# Substitutions in a minibinder against dephospho-CoA kinase

The starting design is a 63-residue minibinder that lays a β-sheet across a largely helical site on dephospho-CoA kinase from Eubacterium.

Target: MVIGLMGGVGSGKSTVLDYLEENYGAYIIQSDHVAKEIMTPGFKVFDKLSKAFPEVIENGKINSKKLASIVFNDKDKLDTLNSITHPGTIEEILNRIEQSNNSIIVVESALLLGSGLESHCDELWYVYCEHNERVNRLVENRGYSVEKSEEIISNQPSDEEYNHFADEFIDNTFSVEKTREQIDMILSNKEC

Starting design: EAETYEGRSSDGRNRYEKRIYEFDDGTAAVYLFFDENDELEDVLITLRDKNGKLKYEISLLED

Modelled complex:
């Protein structure tokens, strides 16, 4: 069973992922981790980036600050970067799904909707957290300002958008125990 | 053509710069986030479709 786990930044998806991995043996694929990992030596994306941006390669690695400066100032180079990294991330996620032997696979992404990954998921689960609590968690756990937190949240799909497409809903506003109870209830109603 | 924006935290300790580039199929943006020492702490790249729906997001500096 492939679960697409959706939820905005600061919703606490890691609580759900950890529980599914530890208590249900789920194989976890986090899209933001994959996106960064494929930008390292040994991946096709790294090779493509090295060819497109030879000037950012230092000691066999991408200098991320130099890459950022280049694409901040150059529309065509930003387009080139996105055209390599976006499809490459999707391809790597799909490869990991295909190679997994686990009975439960979880693909986690705040941006799952519209990515093309949703058609490879058997179910879509939405992890909700009340807006003010999301901001509090981003400030406390990541050291963001309130303004940075609001800006990043505003970039992502609304609660209404997520909930419209979700097969299952998990409220992670409150305690870890209440979140785990919801996960157990959801899975007890399924035969996997 | 780029639209350029700046933001600052209410206490004045944090700021960001943002550029939005328009393409035929949507927009792409680059954020530069700076810490209270005015050092670059994160770079966020976003990709949106014509309806403004976020399609892709990557942080280049945050591990």
């Amino acid at each position: 069973m492939v679960i697409g786990l959706m939820g905005g930044v600061g919703s606490g998806k890691s609580t759900v992922l950890d529980y599914l991995e530890e208590n249900y043996g789920a194989y976890i694929i986090q899209s933001d981790h994959v996106a960064k990992e494929i930008m390292t030596p040994g991946f096709k994306v790294f090779d493509k980036l090295s060819k497109a941006f030879p000037e950012v390669i230092e000691n066999g690695k991408i200098n991320s600050k130099k890459l950022a400066s280049i694409v901040f100032n150059d529309k065509d180079k930003l387009d080139t970067l996105n055209s390599i990294t976006h499809p490459g991330t999707i391809e790597e996620i799909l490869n990991r799904i295909e190679q997994s032997n686990n009975s439960i696979i979880v693909v986690e992404s705040a941006l799952l909707l519209g990515s093309g990954l949703e058609s490879h998921c058997d179910e879509l689960w939405y992890v909700y957290c009340e807006h003010n609590e999301r901001v509090n968690r981003l400030v406390e756990n990541r050291g963001y300002s309130v303004e940075k937190s609001e800006e990043i949240i505003s970039n992502q799909p609304s609660d209404e958008e997520y909930n419209h497409f979700a097969d299952e809903f998990i409220d992670n506003t409150f305690s870890v125990e209440k979140t785990r109870e919801q996960i157990d209830m959801i899975l007890s109603n399924k035969e996997c | 053509e780029a639209e350029t924006y700046e933001g600052r935290s209410s206490d004045g300790r944090n700021r960001y710069e943002k550029r939005i580039y328009e393409f035929d199929d949507g927009t792409a943006a680059v954020y530069l986030f700076f810490d209270e020492n005015d050092e670059l702490e994160d770079v966020l790249i976003t990709l949106r479709d014509k309806n403004g729906k976020l399609k892709y997001e990557i942080s280049l500096l945050e591990d």

One side of the sheet brings Tyr21, Val30 and Ile45 against the target's Leu78, with target Phe72 close by. The other presents Lys18, Tyr31, Phe33 and Asp42 to the target helix bearing Lys148, Glu151 and Asn155. All structures and effects on binding described here are computed, not measured. Each mutant is made from, and compared with, the reference, meaning the best design so far.

## 1. E22Q/L61E

Glu22, in strand 2, hydrogen-bonds through its backbone to target Lys75, while loop residue Leu61 rests on target Ser64 and Lys65. The mutant is predicted to bind about as well as the reference and is not retained. Gln22 keeps the backbone bond, and Glu61 exchanges its packing for a backbone bond to target Lys36, so losses and gains may cancel.

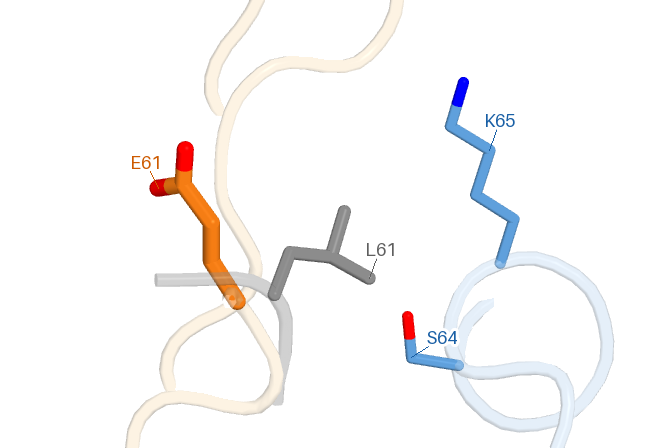
L61E near target Ser64 and Lys65, with the old side chain gray, the new one orange and target residues blue. These views use one predicted model apiece and draw its polar contacts as dashes; the description keeps to bonds found in a majority of the models.

## 2. E17N

Glu17, in strand 2, only grazes target Phe72. The model rates E17N as neutral, and the reference stands. Asn17 is equally peripheral, which probably explains why removing the charge matters little.

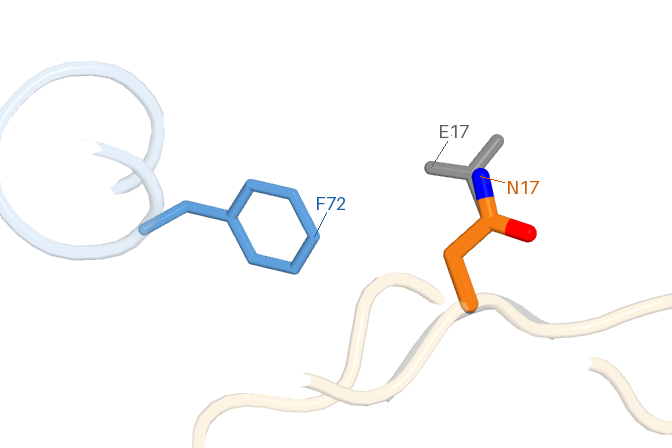
E17N beside target Phe72.

## 3. L60R

Leu60, in a loop, lies against target Met39 and Ala68, and its backbone bonds to target Ser64. L60R loosens the predicted hold and is discarded. Arg60 loses these contacts and approaches target Lys36. Lost hydrophobic packing and repulsion between positive charges are both plausible causes.

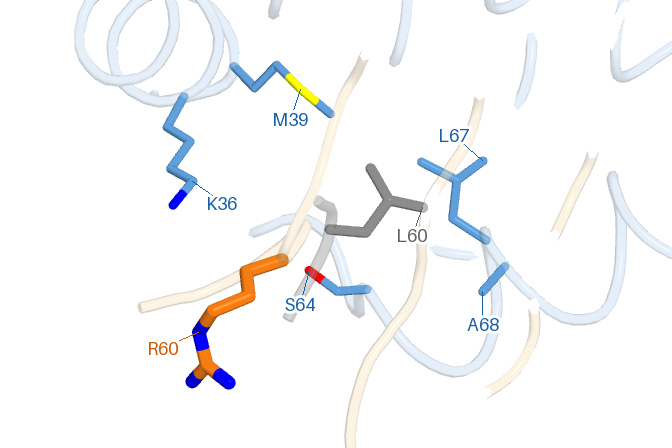
L60R among target Lys36, Met39, Ser64 and Ala68.

## 4. L54P

Leu54, in the loop before strand 5, contacts target Leu111, Asn155 and Gln156. The mutant is a better predicted binder and becomes the reference. Pro54 keeps the Asn155 and Gln156 contacts, while the binder's Tyr31 and Thr46 settle against Asn155 and its Arg48 bonds to the backbone of target Ser154. Proline restricts backbone motion and may hold the loop in a shape that seats these neighbors.

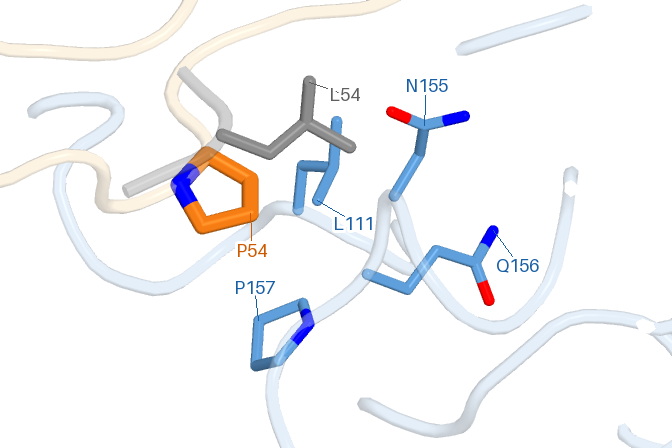
L54P with target Leu111, Asn155, Gln156 and Pro157.

## 5. F33W

Phe33, in strand 3, leans on target Lys148. F33W is neutral in the calculation and is not kept. Trp33 preserves that contact and reaches target Glu151, although the binder's Tyr16 lets go of the same glutamate. Either aromatic ring seems able to cover the lysine's hydrocarbon stem.

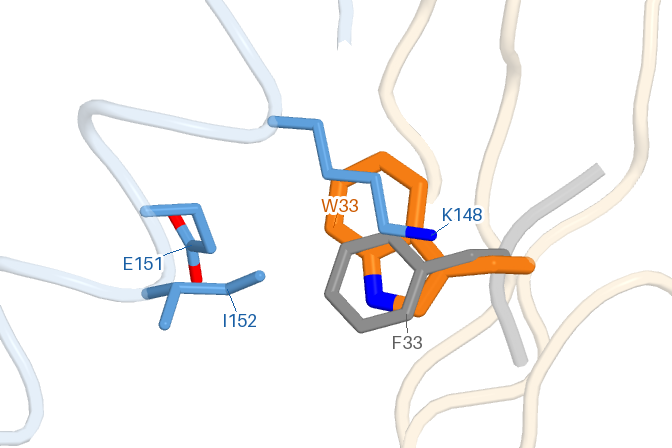
F33W with target Lys148, Glu151 and Ile152.

## 6. Y31M

Tyr31, in strand 3, both packs against and hydrogen-bonds to target Glu151 and Asn155. Y31M leaves the modelled hold about as it was, so tyrosine stays. Met31 retains only the packing on Glu151. New binder contacts, from Thr46 to target Asn155 and Leu44 to target Ile152, may compensate.

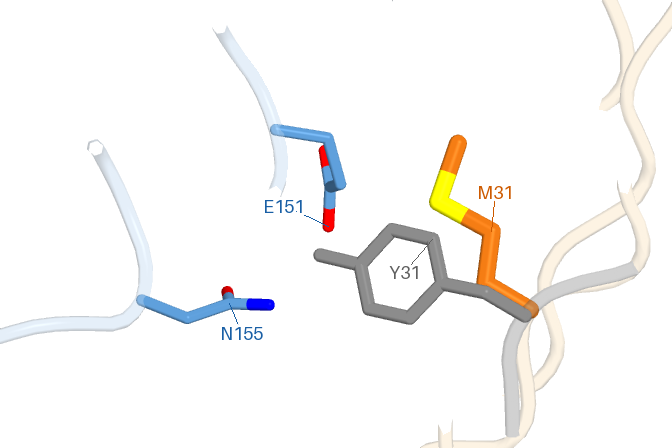
Y31M facing target Glu151 and Asn155.

## 7. E22L/D42P

Glu22 makes its backbone bond to target Lys75, and Asp42, in strand 4, forms a salt bridge with target Lys148. The mutant is predicted to bind far worse than the reference and is rejected. The model finds no reliable placement, so its contacts cannot be read. Proline is the likelier culprit, since it removes the charge and lacks the amide hydrogen used in strand pairing, but neither substitution is tested alone.

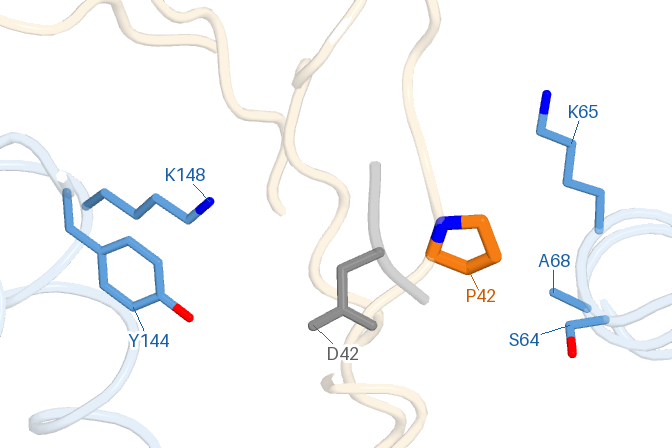
D42P with nearby target Ser64, Lys65, Ala68, Tyr144 and Lys148.

## 8. R48F/Y56F

Arg48, in strand 4, hydrogen-bonds to target Asn155 and the Ser154 backbone. Tyr56, in strand 5, lies on target His86 and Thr89 and bonds to the latter. The pair is a predicted gain and is carried forward. Phe48 rests on Asn155, and Phe56 extends its packing to target Thr85. Burying nonpolar surface may repay more than hydrogen bonds that compete with water, although the credit cannot be divided between the substitutions.

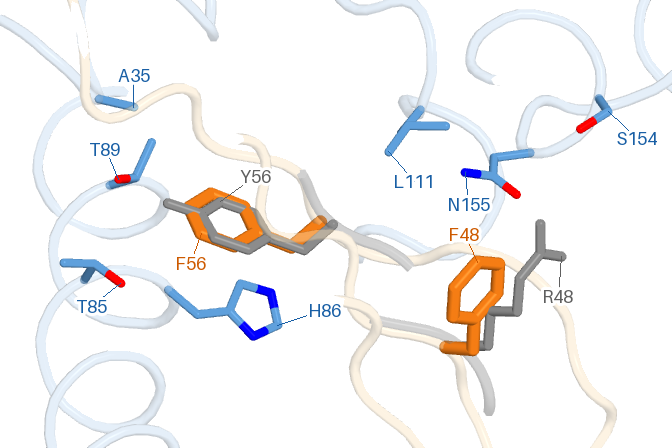
R48F and Y56F with target Thr85, His86, Thr89, Ser154 and Asn155.

## 9. Y21H

Tyr21, in strand 2, packs against target Phe72, Lys75 and Leu78 and bonds to the Phe72 backbone. Y21H weakens the computed hold and is dropped. His21 still touches Lys75 and Leu78 but loses Phe72 altogether. The smaller, more polar ring apparently cannot span this patch.

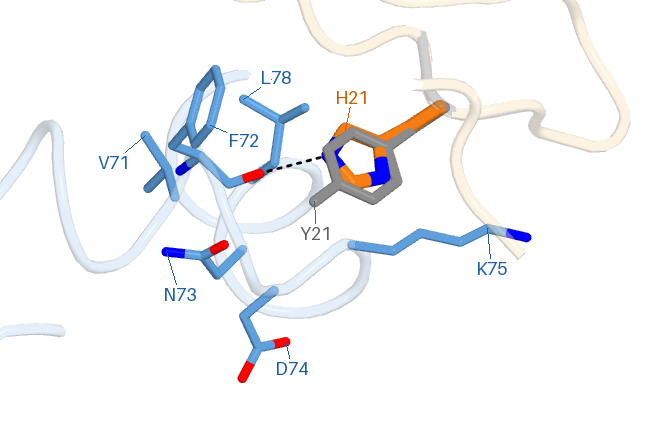
Y21H with target Phe72, Lys75 and Leu78.

## 10. F33E

Phe33 covers target Lys148 in the reference. The mutant is expected to bind less well and is set aside. Glu33 merely brushes target Ser145 and Lys148, forming no salt bridge. An opposite charge thus appears a poor replacement for aromatic packing, perhaps because the binder's Glu41 and Asp42 already serve this lysine.

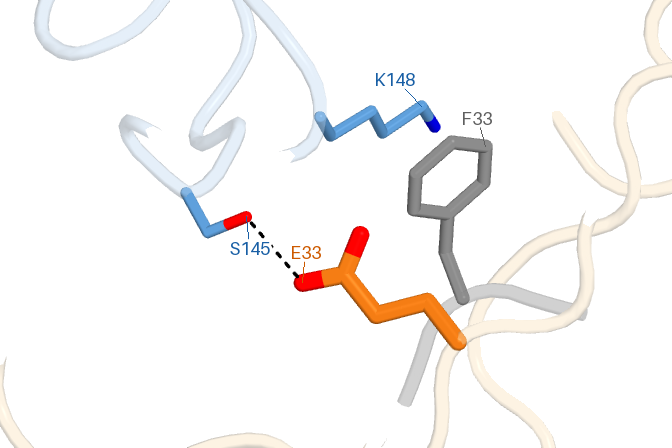
F33E near target Ser145 and Lys148.

## 11. E57Q/S59T

Both positions lie in strand 5, where Glu57 is in marginal contact with target Leu111 and Ile152, and Ser59 with target Lys36. The prediction counts this pair as neutral, and it is not adopted. Gln57 packs against Leu111 and bonds to target Gln156, while Thr59 bonds to Lys36. These gains may be offset by the loss of the salt bridge from binder Lys18 to target Glu151.

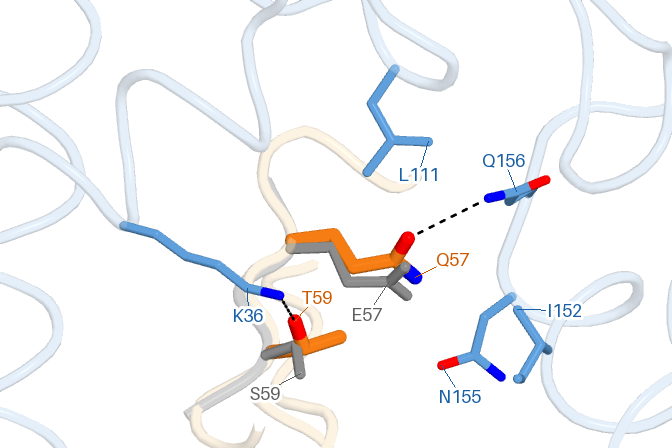
E57Q and S59T with target Lys36, Leu111, Ile152 and Gln156.

## 12. F33K

This substitution again replaces the ring resting on target Lys148. F33K leaves the predicted hold far looser, and phenylalanine stays. Lys33 abandons Lys148 and bonds to the backbone of target Arg142. Lost packing, compounded by a positive charge near Lys148, could explain a penalty exceeding that of glutamate. Binder Tyr16 also releases target Glu151, but it does so in the neutral F33W too, making that an unlikely explanation.

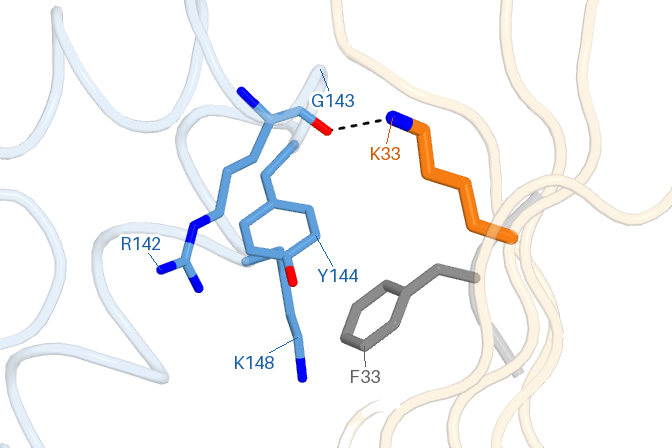
F33K with target Arg142, Tyr144 and Lys148.

## 13. F23Y

Phe23, in strand 2, contacts target Lys75, Leu78 and Asp79. The mutant is computed to bind about as well as the reference, which remains unchanged. Tyr23 gains a hydrogen bond to the Lys75 backbone and gives up Leu78, seemingly an even trade.

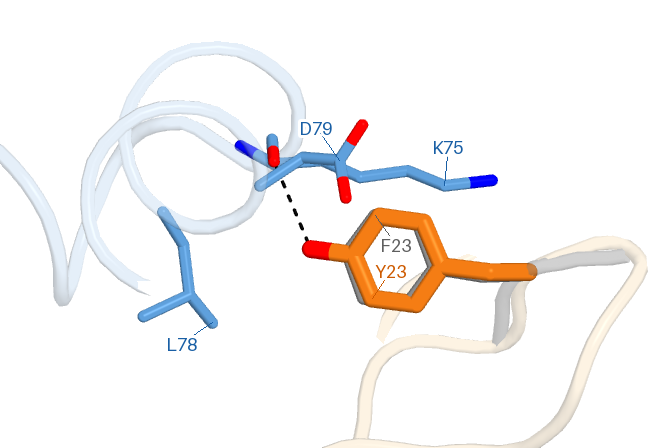
F23Y with target Lys75, Leu78 and Asp79.

## 14. L47Q/F48T

In strand 4, Leu47 sits against target Asn82 and His86, and Phe48 against target Asn155. The model rates the pair as a loss, and it is not kept. Gln47 retains only Asn82, and Thr48 makes no lasting contact. Both substitutions remove hydrophobic surface, so either or both could be responsible.

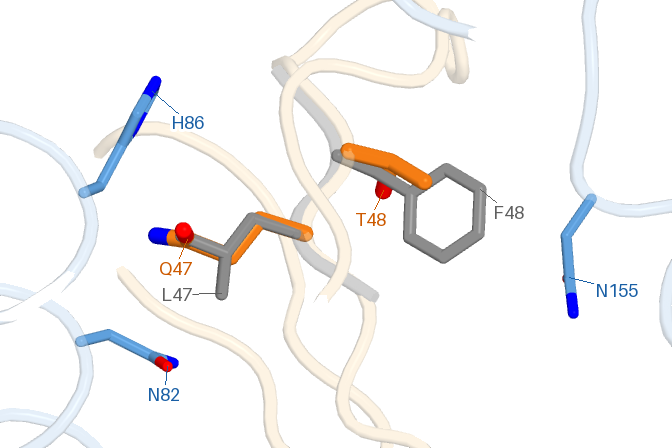
L47Q and F48T with target Asn82, His86 and Asn155.

## 15. L32R

Leu32, in strand 3, touches target Phe72. L32R leaves the predicted hold essentially unchanged and is not retained. Arg32 also packs against the ring, probably using its long aliphatic portion while its charge remains in solvent.

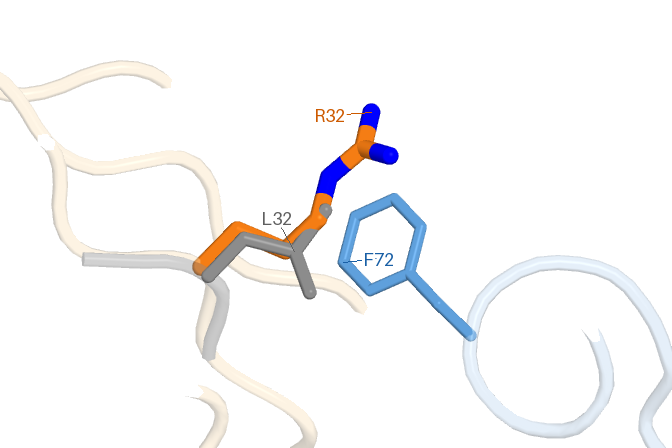
L32R against target Phe72.

## 16. S59W

Ser59, in strand 5, scarcely reaches target Lys36. The mutant is predicted to bind better and becomes the reference. Trp59 packs against target Ile152, which binder Phe33 now also contacts as Leu44 withdraws, and binder Leu60 gains target Leu81. The large indole probably fills hydrophobic space beyond the reach of serine or threonine.

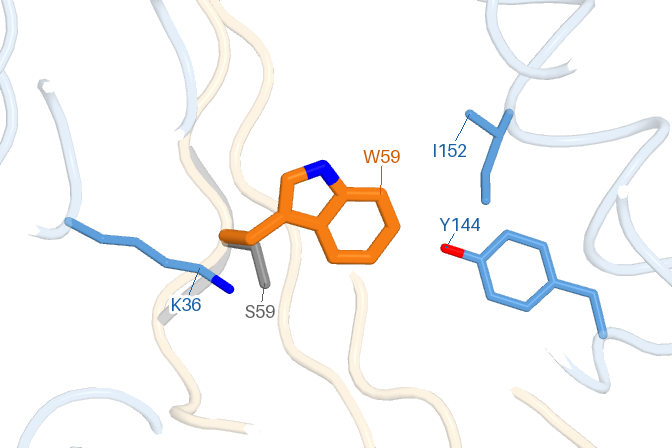
S59W with target Lys36, Tyr144 and Ile152.

## The final design

The best design carries R48F/L54P/Y56F/S59W. Its interface is modelled with confidence, and its predicted binding is far better than that of the starting design.

Final design: EAETYEGRSSDGRNRYEKRIYEFDDGTAAVYLFFDENDELEDVLITLFDKNGKPKFEIWLLED

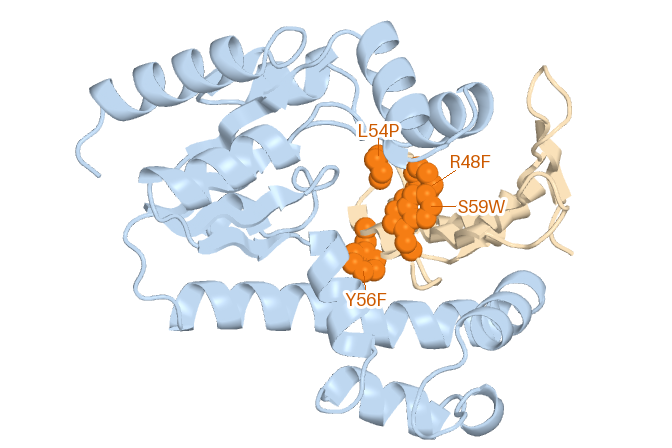
The final complex, with the target pale blue, the binder pale orange and side chains differing from the start as orange spheres.

## What the target asks of a binder

The predictions favor aromatic and hydrophobic side chains across the sheet and its adjoining loops. Binder position 21 is best served by tyrosine spanning target Phe72, Lys75 and Leu78, and position 33 by an aromatic ring over target Lys148. Tryptophan at 59 covers target Ile152, leucine at 60 meets target Met39 and Ala68, and proline suits the loop at 54. Leu47, Phe48 and Phe56, facing target His86, Asn155 and Thr89, are also favored, although tested only in pairs.

Binder positions 17, 23, 31 and 32 tolerate the alternatives tried, and added hydrogen bonds do not by themselves ensure a predicted gain. The models argue against either charge at 33, arginine at 60, histidine at 21 and polar replacements at 47 and 48 together. More tentatively, they caution against proline in place of Asp42, which pairs with target Lys148 from within a strand.